Interviewer: The target is a methyltransferase domain-containing protein: MNDSSQYFEALYHHNNDPWGYDLHWYEARKRQICLALLTQQHYSSVLEIGCSNGHLSVHLAKRADQLLCLDFSEHAVHWASKRLQNLKHVSVQHQKIPEYFPEQKFDLIVISEVAYYLSRTELHELIYQLKNSLTPQGEILCCHWRHAIQDFELDASQVHHHLKQSLLFTHYLSLNDPDFIIDIWTVNPSSLAKQQGLI

The starting antibody Fv is: VH: QVQLVQSGAEVKKPGASVKVSCKAFGYTLFRSAIHWVRQAPGQGLEWVGWINFRFGITRYAQKFQGRVTMTRDTSISTAYMELSRLRSDDTAVYYCARGLEPDPTKLESWGQGTMVTVSS VL: DIQMTQSPSSVSASVGDRVTIACQASQYIDKFLNWYQQRPGKAPQLLIYAASTLQSGVPSRFSGSGSGTDFTLTINSLQPEDFATYYCQQGLELPLTFGGGTKLEIK

The predicted pose of the binder on its target:
């Protein structure tokens, strides 16, 4: 994204991001990395769990025929709905995963900064739902803060370790930043280069 | 439960600055916002500003813009508010209060307050 | 900025009474309204958030209602410890803003 586009998005964020989190370079960099790591240029159906105020959602929407955004914070949903209000293929809902989980299947599920809020029982239920929620072209991206969180039952390393042990999909990629971890699983075991006939 | 402990009372002359600290005990301030709210004697509550603890992002009420600076030290779980060019109508109790995601504007934990007196 | 108007500014009541305090926002704030209790010489304490949800540890005699711009705090069967000042606060956007307070005094 060039400097003028980044400037325009910063102005928009200021009006619709009262916490100021999304203007911080750390969050902007993390979003760009997540978007670059997604293996397909376009997805038919996308689920975003933990959409917050919709900053990643705007970019996911450009690569989706249908996008469903969920967050358990009513405040987040309010601002995400406002940001995404002109995108007819996007739905934003106040829902608590895994207590609620959509019955449809998705080509992409994005889970960002959510799973360490869960109990171990809730994480097990989430994993069960994930196993049953992907199309044959399905992909999961998980991104979580790595540093210790004393008040939570789980930290990011435990969440990602449990996902690696329990998801039966191909573990496609892991990126280990000092401050966050990203893992991607795919139903299709072939690398992108193989899928596209480059090898 | 988070316990917020503030620095002690201060007496200042007009034109001086004051720096109040707010230290968290028992819990990390991960994804916490620290708000500063003041209360002049016999008056209501007035929001001064906030700082996002992890990233140091700040917002100040218009009337304090240019005179207030909020900072934090993540290594000791401490937030600070510095108010400069003090005048007598800055005499108040200054509270820190914590808002935690997903609802950082719900002020669920409060410090005990720091009395700042500005007098000649 | 969203201005919060609170009424009445004071109420005299007896132990056992029912008291209602009103709070009005100058513009739509959905249900992003919080209530605080402040006893003399103490910091405020959160009572109710999201207009109607009781904070953990708050007695059930407290209740909140409303959405949009008009909100109410109700205290049923007042107890001696309830004589304090009550503030509403909008939490939709910054700057956070508080009502002027309602002082609840023993009759």
């Amino acid at each position: 994204m060039n400097d003028s586009s980044q400037y325009f998005e910063a102005l928009y964020h200021h009006n619709n991001d009262p916490w100021g989190y999304d203007l911080h370079w750390y969050e902007a960099r993390k979003r760009q990395i997540c978007l670059a790591l997604l293996t397909q240029q376009h997805y038919s159906s996308v689920l975003e769990i933990g959409c917050s105020n919709g900053h990643l959602s705007v970019h996911l929407a450009k690569r989706a025929d249908q996008l469903l955004c969920l967050d358990f914070s009513e405040h987040a949903v309010h601002w995400a709905s406002k940001r995404l209000q002109n995108l007819k293929h996007v739905s934003v809902q106040h829902q608590k995963i895994p207590e609620y989980f959509p019955e449809q299947k998705f080509d992409l599920i994005v889970i960002s900064e959510v799973a360490y809020y869960l109990s171990r029982t809730e994480l097990h239920e989430l994993i069960y739902q994930l196993k049953n929620s992907l199309t044959p072209q399905g992909e999961i991206l998980c991104c979580h803060w790595r540093h210790a969180i004393q008040d939570f039952e789980l930290d990011a390393s435990q969440v990602h370790h449990h996902l690696k042990q329990s998801l039966l999909f191909t573990h496609y990629l892991s990126l280990n930043d000092p401050d966050f971890i990203i893992d991607i699983w795919t139903v299709n075991p072939s690398s992108l280069a193989k899928q596209q006939g480059l090898i | 439960q988070v316990q917020l402990v503030q620095s002690g009372a201060e007496v200042k002359k007009p034109g001086a600055s004051v720096k109040v600290s707010c230290k968290a005990f028992g819990y990390t301030l991960f994804r916490s916002a620290i708000h500063w709210v003041r209360q002049a004697p016999g008056q209501g509550l007035e929001w001064v500003g906030w700082i996002n603890f992890r990233f140091g992002i700040t917002r100040y009420a218009q009337k304090f813009q240019g005179r207030v600076t909020m900072t934090r030290d993540t290594s000791i779980s401490t937030a600070y508010m510095e108010l400069s060019r003090l005048r007598s109508d800055d005499t108040a109790v200054y509270y820190c209060a914590r808002g935690l995601e997903p609802d950082p504007t719900k002020l669920e934990s409060w410090g005990q307050g720091t009395m700042v007196t500005v007098s000649s | 900025d969203i201005q919060m108007t609170q009424s009445p500014s004071s109420v005299s009541a007896s132990v056992g009474d029912r008291v209602t305090i009103a709070c009005q926002a100058s513009q739509y704030i959905d249900k992003f309204l919080n209530w605080y209790q402040q006893r003399p010489g103490k910091a405020p304490q959160l009572l109710i958030y999201a207009a109607s949800t009781l904070q953990s540890g708050v007695p059930s005699r407290f209740s909140g209602s409303g959405s949009g711009t008009d909100f109410t705090l109700t205290i049923n069967s007042l107890q001696p410890e309830d004589f304090a000042t009550y503030y509403c606060q909008q939490g939709l956007e910054l700057p956070l803003t508080f009502g002027g307070g309602t002082k609840l005094e023993i009759k």

Where do they meet?

Designer: Numbering each chain sequentially, the heavy loops cover target Trp19, Tyr21 and nearby residues, reaching across to Trp145 and Ile149. The light chain meets a target helix bearing Glu74, His75, His78 and Trp79. Every structure and binding outcome here is computed, not measured.

Interviewer: What would you anticipate from heavy Phe55His with heavy Ile57Asn?

Designer: A predicted decline from the start, our first baseline. Heavy Phe55 rests against target His24, Tyr26 and Glu27, and heavy Ile57 against target Tyr21 and His24. More polar side chains may weaken that packing, but this variant cannot be placed reliably, and neither replacement can be blamed alone.

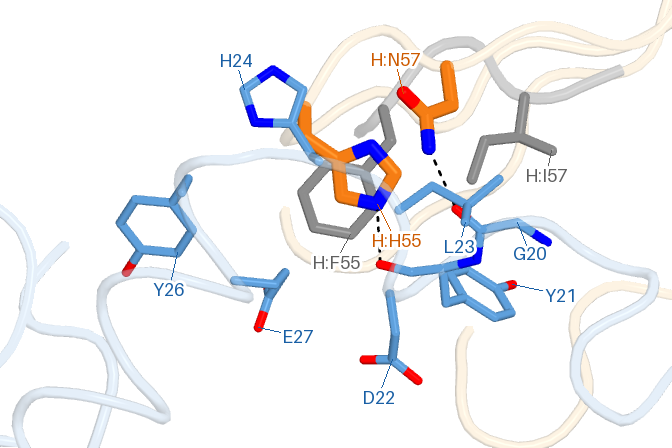
Heavy Phe55His and Ile57Asn, old side chains gray and new ones orange, with target Tyr21, His24, Tyr26 and Glu27 in blue. The close-ups each come from a single predicted structure, whose polar contacts are dashed; a bond that most other predictions lack is treated as absent in the text.

Interviewer: Is heavy Ser32Asp with heavy Asn52Arg worth making?

Designer: Probably not; binding is predicted to fall. Heavy Ser32 has no consistent target contact, while heavy Asn52 hydrogen-bonds to target Tyr21. A long arginine might crowd that spot, though there is no dependable structure to check.

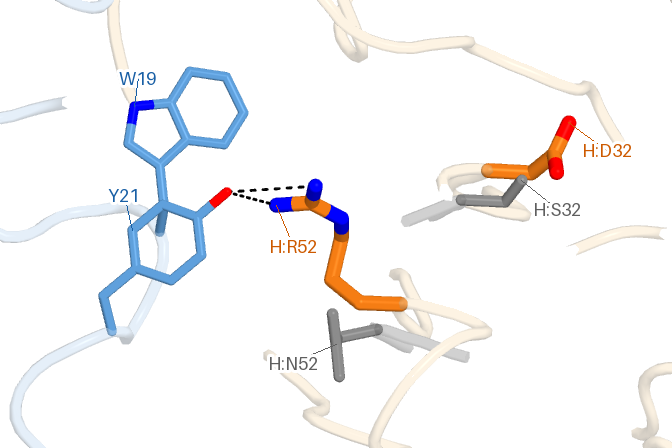
Heavy Ser32Asp and Asn52Arg with target Trp19 and Tyr21.

Interviewer: Would heavy Asn52Pro with heavy Leu100Ile bind better or worse?

Designer: Far better, by prediction, so both enter the baseline. Heavy Pro52 gives up the bond to target Tyr21 and lies against target Trp19, which heavy Ile100 grazes where leucine had no stable contact. Heavy Ala33 also meets that tryptophan, and heavy Trp50 gains target Pro18. This nonpolar packing may outweigh losing the salt bridge from heavy Arg31 to target Glu113, but the credit belongs to the pair.

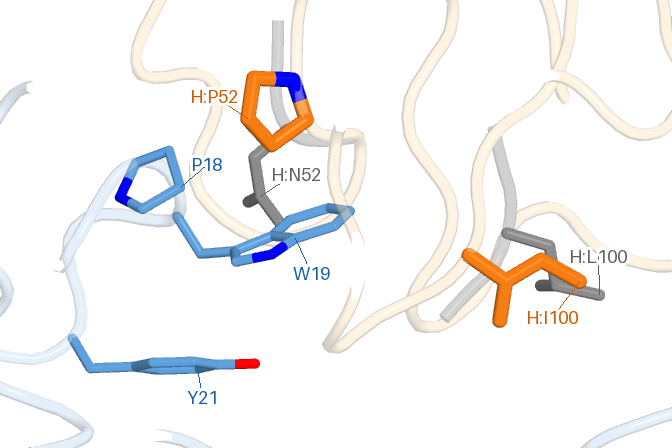
Heavy Asn52Pro and Leu100Ile with target Pro18, Trp19 and Tyr21.

Interviewer: Is heavy Trp50Val favourable?

Designer: No, it is modelled as unfavourable. The tryptophan spans target Pro18 and Trp19, whereas valine reaches only Trp19. A small branched side chain probably cannot replace the broad indole surface.

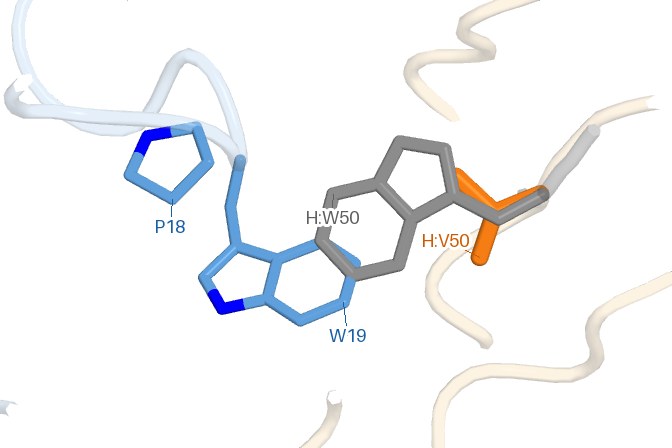
Heavy Trp50Val with target Pro18 and Trp19.

Interviewer: Say we combine heavy Phe55Met and light Phe32Tyr. Gain, loss or no change?

Designer: A large predicted loss. In the baseline, heavy Phe55 contacts target Tyr21, His24, Tyr26 and Glu27, while light Phe32 contacts target Glu74, His75 and His78. Losing the first ring or adding a hydroxyl to the second could disturb the fit, but the modelled complex is too uncertain to say.

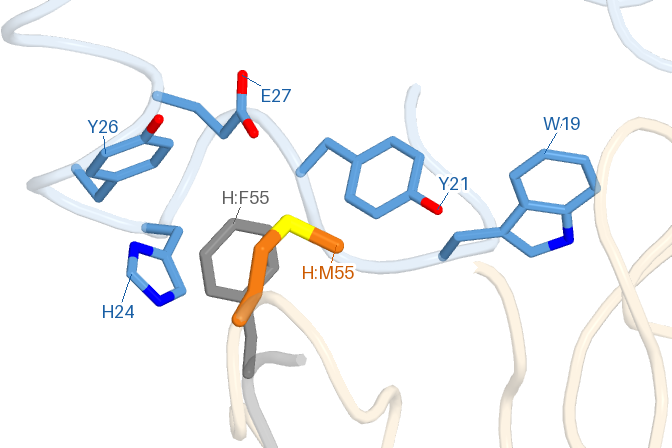
Heavy Phe55Met with target Tyr21, His24, Tyr26 and Glu27.

Interviewer: How does heavy Phe30Ile with heavy Trp50Leu change affinity?

Designer: It is expected to drop sharply. Heavy Phe30 packs against target Trp145 and Ile149, but isoleucine only brushes Trp145 and Ala148. Heavy Leu50 loses target Trp19 and scarcely reaches Pro18. Both replacements remove aromatic surface, a plausible cause, though their shares are unknown.

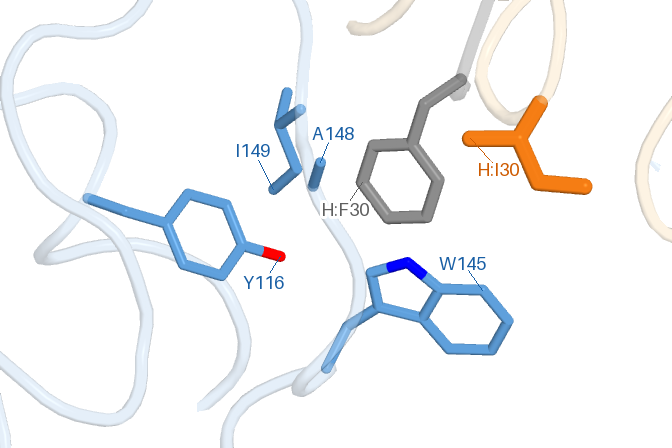
Heavy Phe30Ile with target Trp145, Ala148 and Ile149.

Interviewer: What would you expect from heavy Gly99Thr?

Designer: A predicted improvement, and it joins the baseline. Glycine hardly reaches target Trp19, while threonine packs against it, probably filling space beside the ring. Light Asp30 also gains a hydrogen bond to target His78.

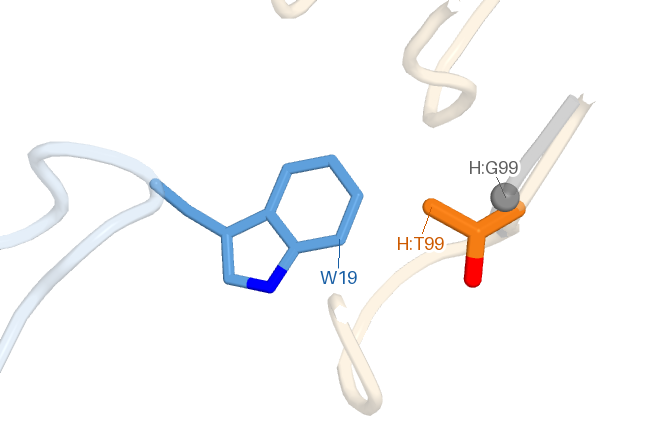
Heavy Gly99Thr with target Trp19.

Interviewer: Is light Gly91Tyr worth it?

Designer: Probably not; computed binding falls steeply. Tyrosine turns a glancing contact with target His75 into packing and a backbone hydrogen bond. However, heavy Thr99 and Pro102 lose contacts with target Trp19, and heavy Asp103 loses target His75. The added bulk may displace the heavy CDR3 loop.

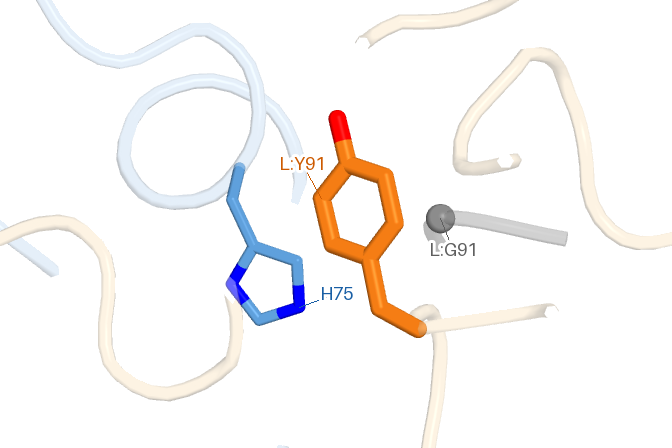
Light Gly91Tyr with target His75.

Interviewer: Would light Phe32Leu bind better or worse than the baseline?

Designer: Better, in the prediction, and it is carried forward. Leucine keeps the contacts with target Glu74, His75 and His78, and light Ala50 now reaches that glutamate too. The smaller side chain may let the light chain settle against the helix.

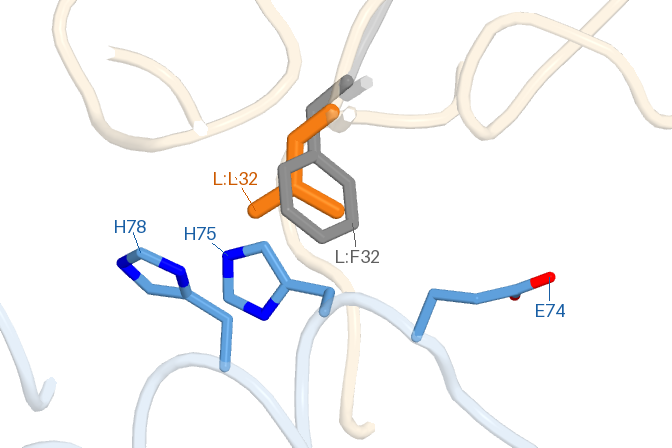
Light Phe32Leu with target Glu74, His75 and His78.

Interviewer: Is heavy Ile57Phe a favourable replacement?

Designer: It is predicted to be neutral, so isoleucine stays. Both residues contact target Leu23 and share a backbone-to-backbone hydrogen bond with target Pro18, which needs no particular side chain. The ring adds contact with target Gly20, without evident benefit.

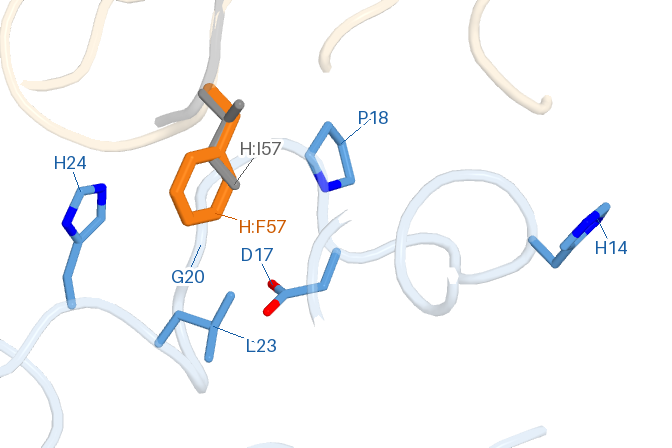
Heavy Ile57Phe with target Pro18, Gly20 and Leu23.

Interviewer: Suppose we introduce heavy Thr28Arg. Gain or loss?

Designer: No real change is computed, and the baseline stands. Threonine rests on target Gln150, whereas arginine only skims Ala148 and Gln150. Heavy Phe30 also loses target Tyr116, so this part of the interface seems to tolerate some loosening.

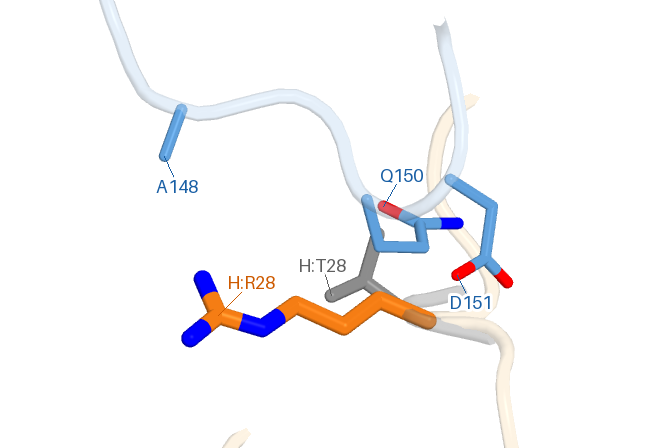
Heavy Thr28Arg with target Ala148, Gln150 and Asp151.

Interviewer: What does heavy Arg59Asp do to affinity?

Designer: Predicted affinity stays about level, so it is not kept. Arginine has no lasting target contact, while aspartate touches and hydrogen-bonds to target His14. That bond may merely repay the cost of shedding water.

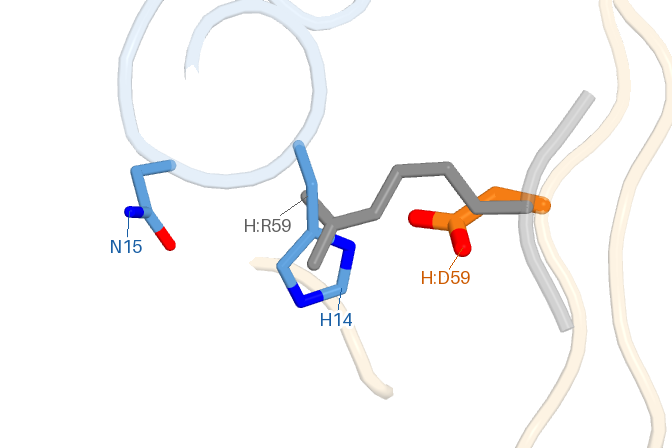
Heavy Arg59Asp with target His14 and Asn15.

Interviewer: What outcome do you anticipate for heavy Pro102Gln?

Designer: Essentially no predicted change, and proline remains. It sits against target Ser73 and Ala76, with a backbone hydrogen bond to Trp19. Glutamine bonds to target Ser52 instead. Heavy Arg31 picks up target Trp19 as heavy Pro52 and Glu101 lose it, so the exchanges may cancel.

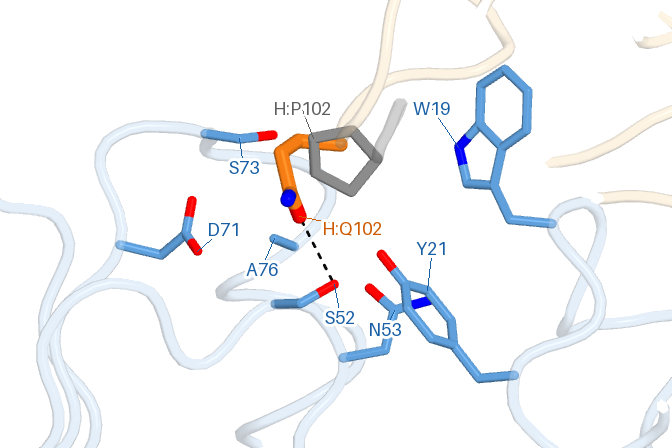
Heavy Pro102Gln with target Trp19, Ser52, Ser73 and Ala76.

Interviewer: Is heavy Glu101Gln with light Leu94Tyr worthwhile?

Designer: Probably not; a large fall is predicted. Heavy Gln101 keeps target Trp19 but loses the glutamate's packing and hydrogen bond with Tyr21, gaining a backbone bond to target Tyr117. Light Tyr94 firms up a faint contact with target Pro18 and adds a backbone bond to Asn15. Elsewhere, heavy Tyr27 loses target Asp151 and heavy Phe55 loses target Glu27. That suggests a wider shift, which cannot be assigned to either replacement.

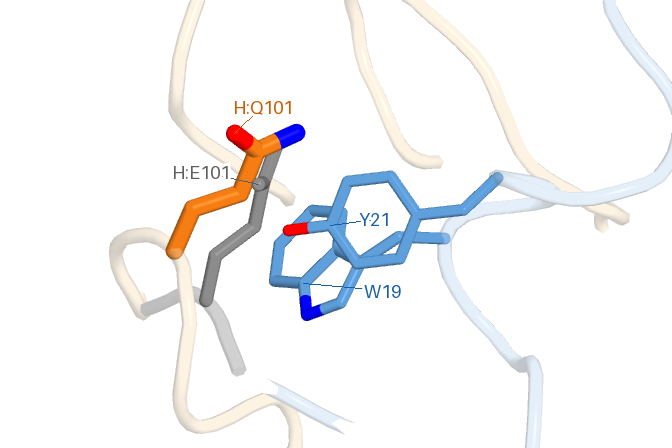
Heavy Glu101Gln with target Trp19 and Tyr21.

Interviewer: Which variant ranks highest overall?

Designer: The one carrying heavy Asn52Pro, Gly99Thr and Leu100Ile with light Phe32Leu. It has a confidently modelled interface and is predicted to bind far better than the start: VH: QVQLVQSGAEVKKPGASVKVSCKAFGYTLFRSAIHWVRQAPGQGLEWVGWIPFRFGITRYAQKFQGRVTMTRDTSISTAYMELSRLRSDDTAVYYCARTIEPDPTKLESWGQGTMVTVSS VL: DIQMTQSPSSVSASVGDRVTIACQASQYIDKLLNWYQQRPGKAPQLLIYAASTLQSGVPSRFSGSGSGTDFTLTINSLQPEDFATYYCQQGLELPLTFGGGTKLEIK

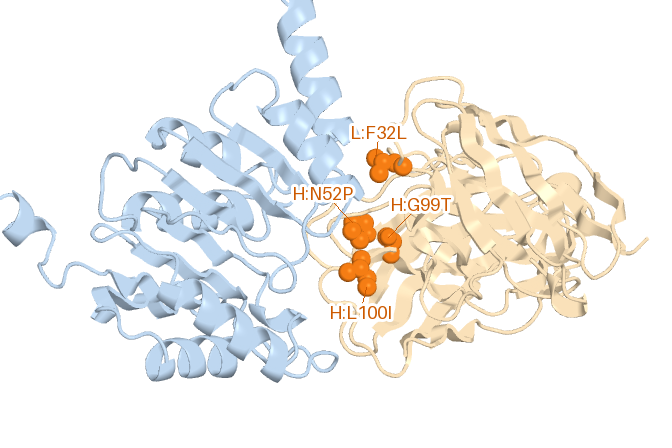
The final complex, target pale blue and binder pale orange, with side chains that differ from the start as orange spheres.

Interviewer: What does this target want from a binder?

Designer: The predictions favour close packing around target Trp19, with a broad ring at heavy 50 and compact residues such as heavy Ala33, Pro52 and Thr99. They also favour keeping aromatic heavy Phe30 and Phe55, and heavy Glu101 bonded to target Tyr21, although that evidence comes from paired replacements. Along the target helix around His75, they prefer leucine to phenylalanine at light 32, and glycine to tyrosine at light 91.

Extra contacts at heavy 57 or 59 bring no expected gain. The predictions argue against shrinking the heavy aromatic contacts, or adding bulk that wins a local contact at the expense of target Trp19.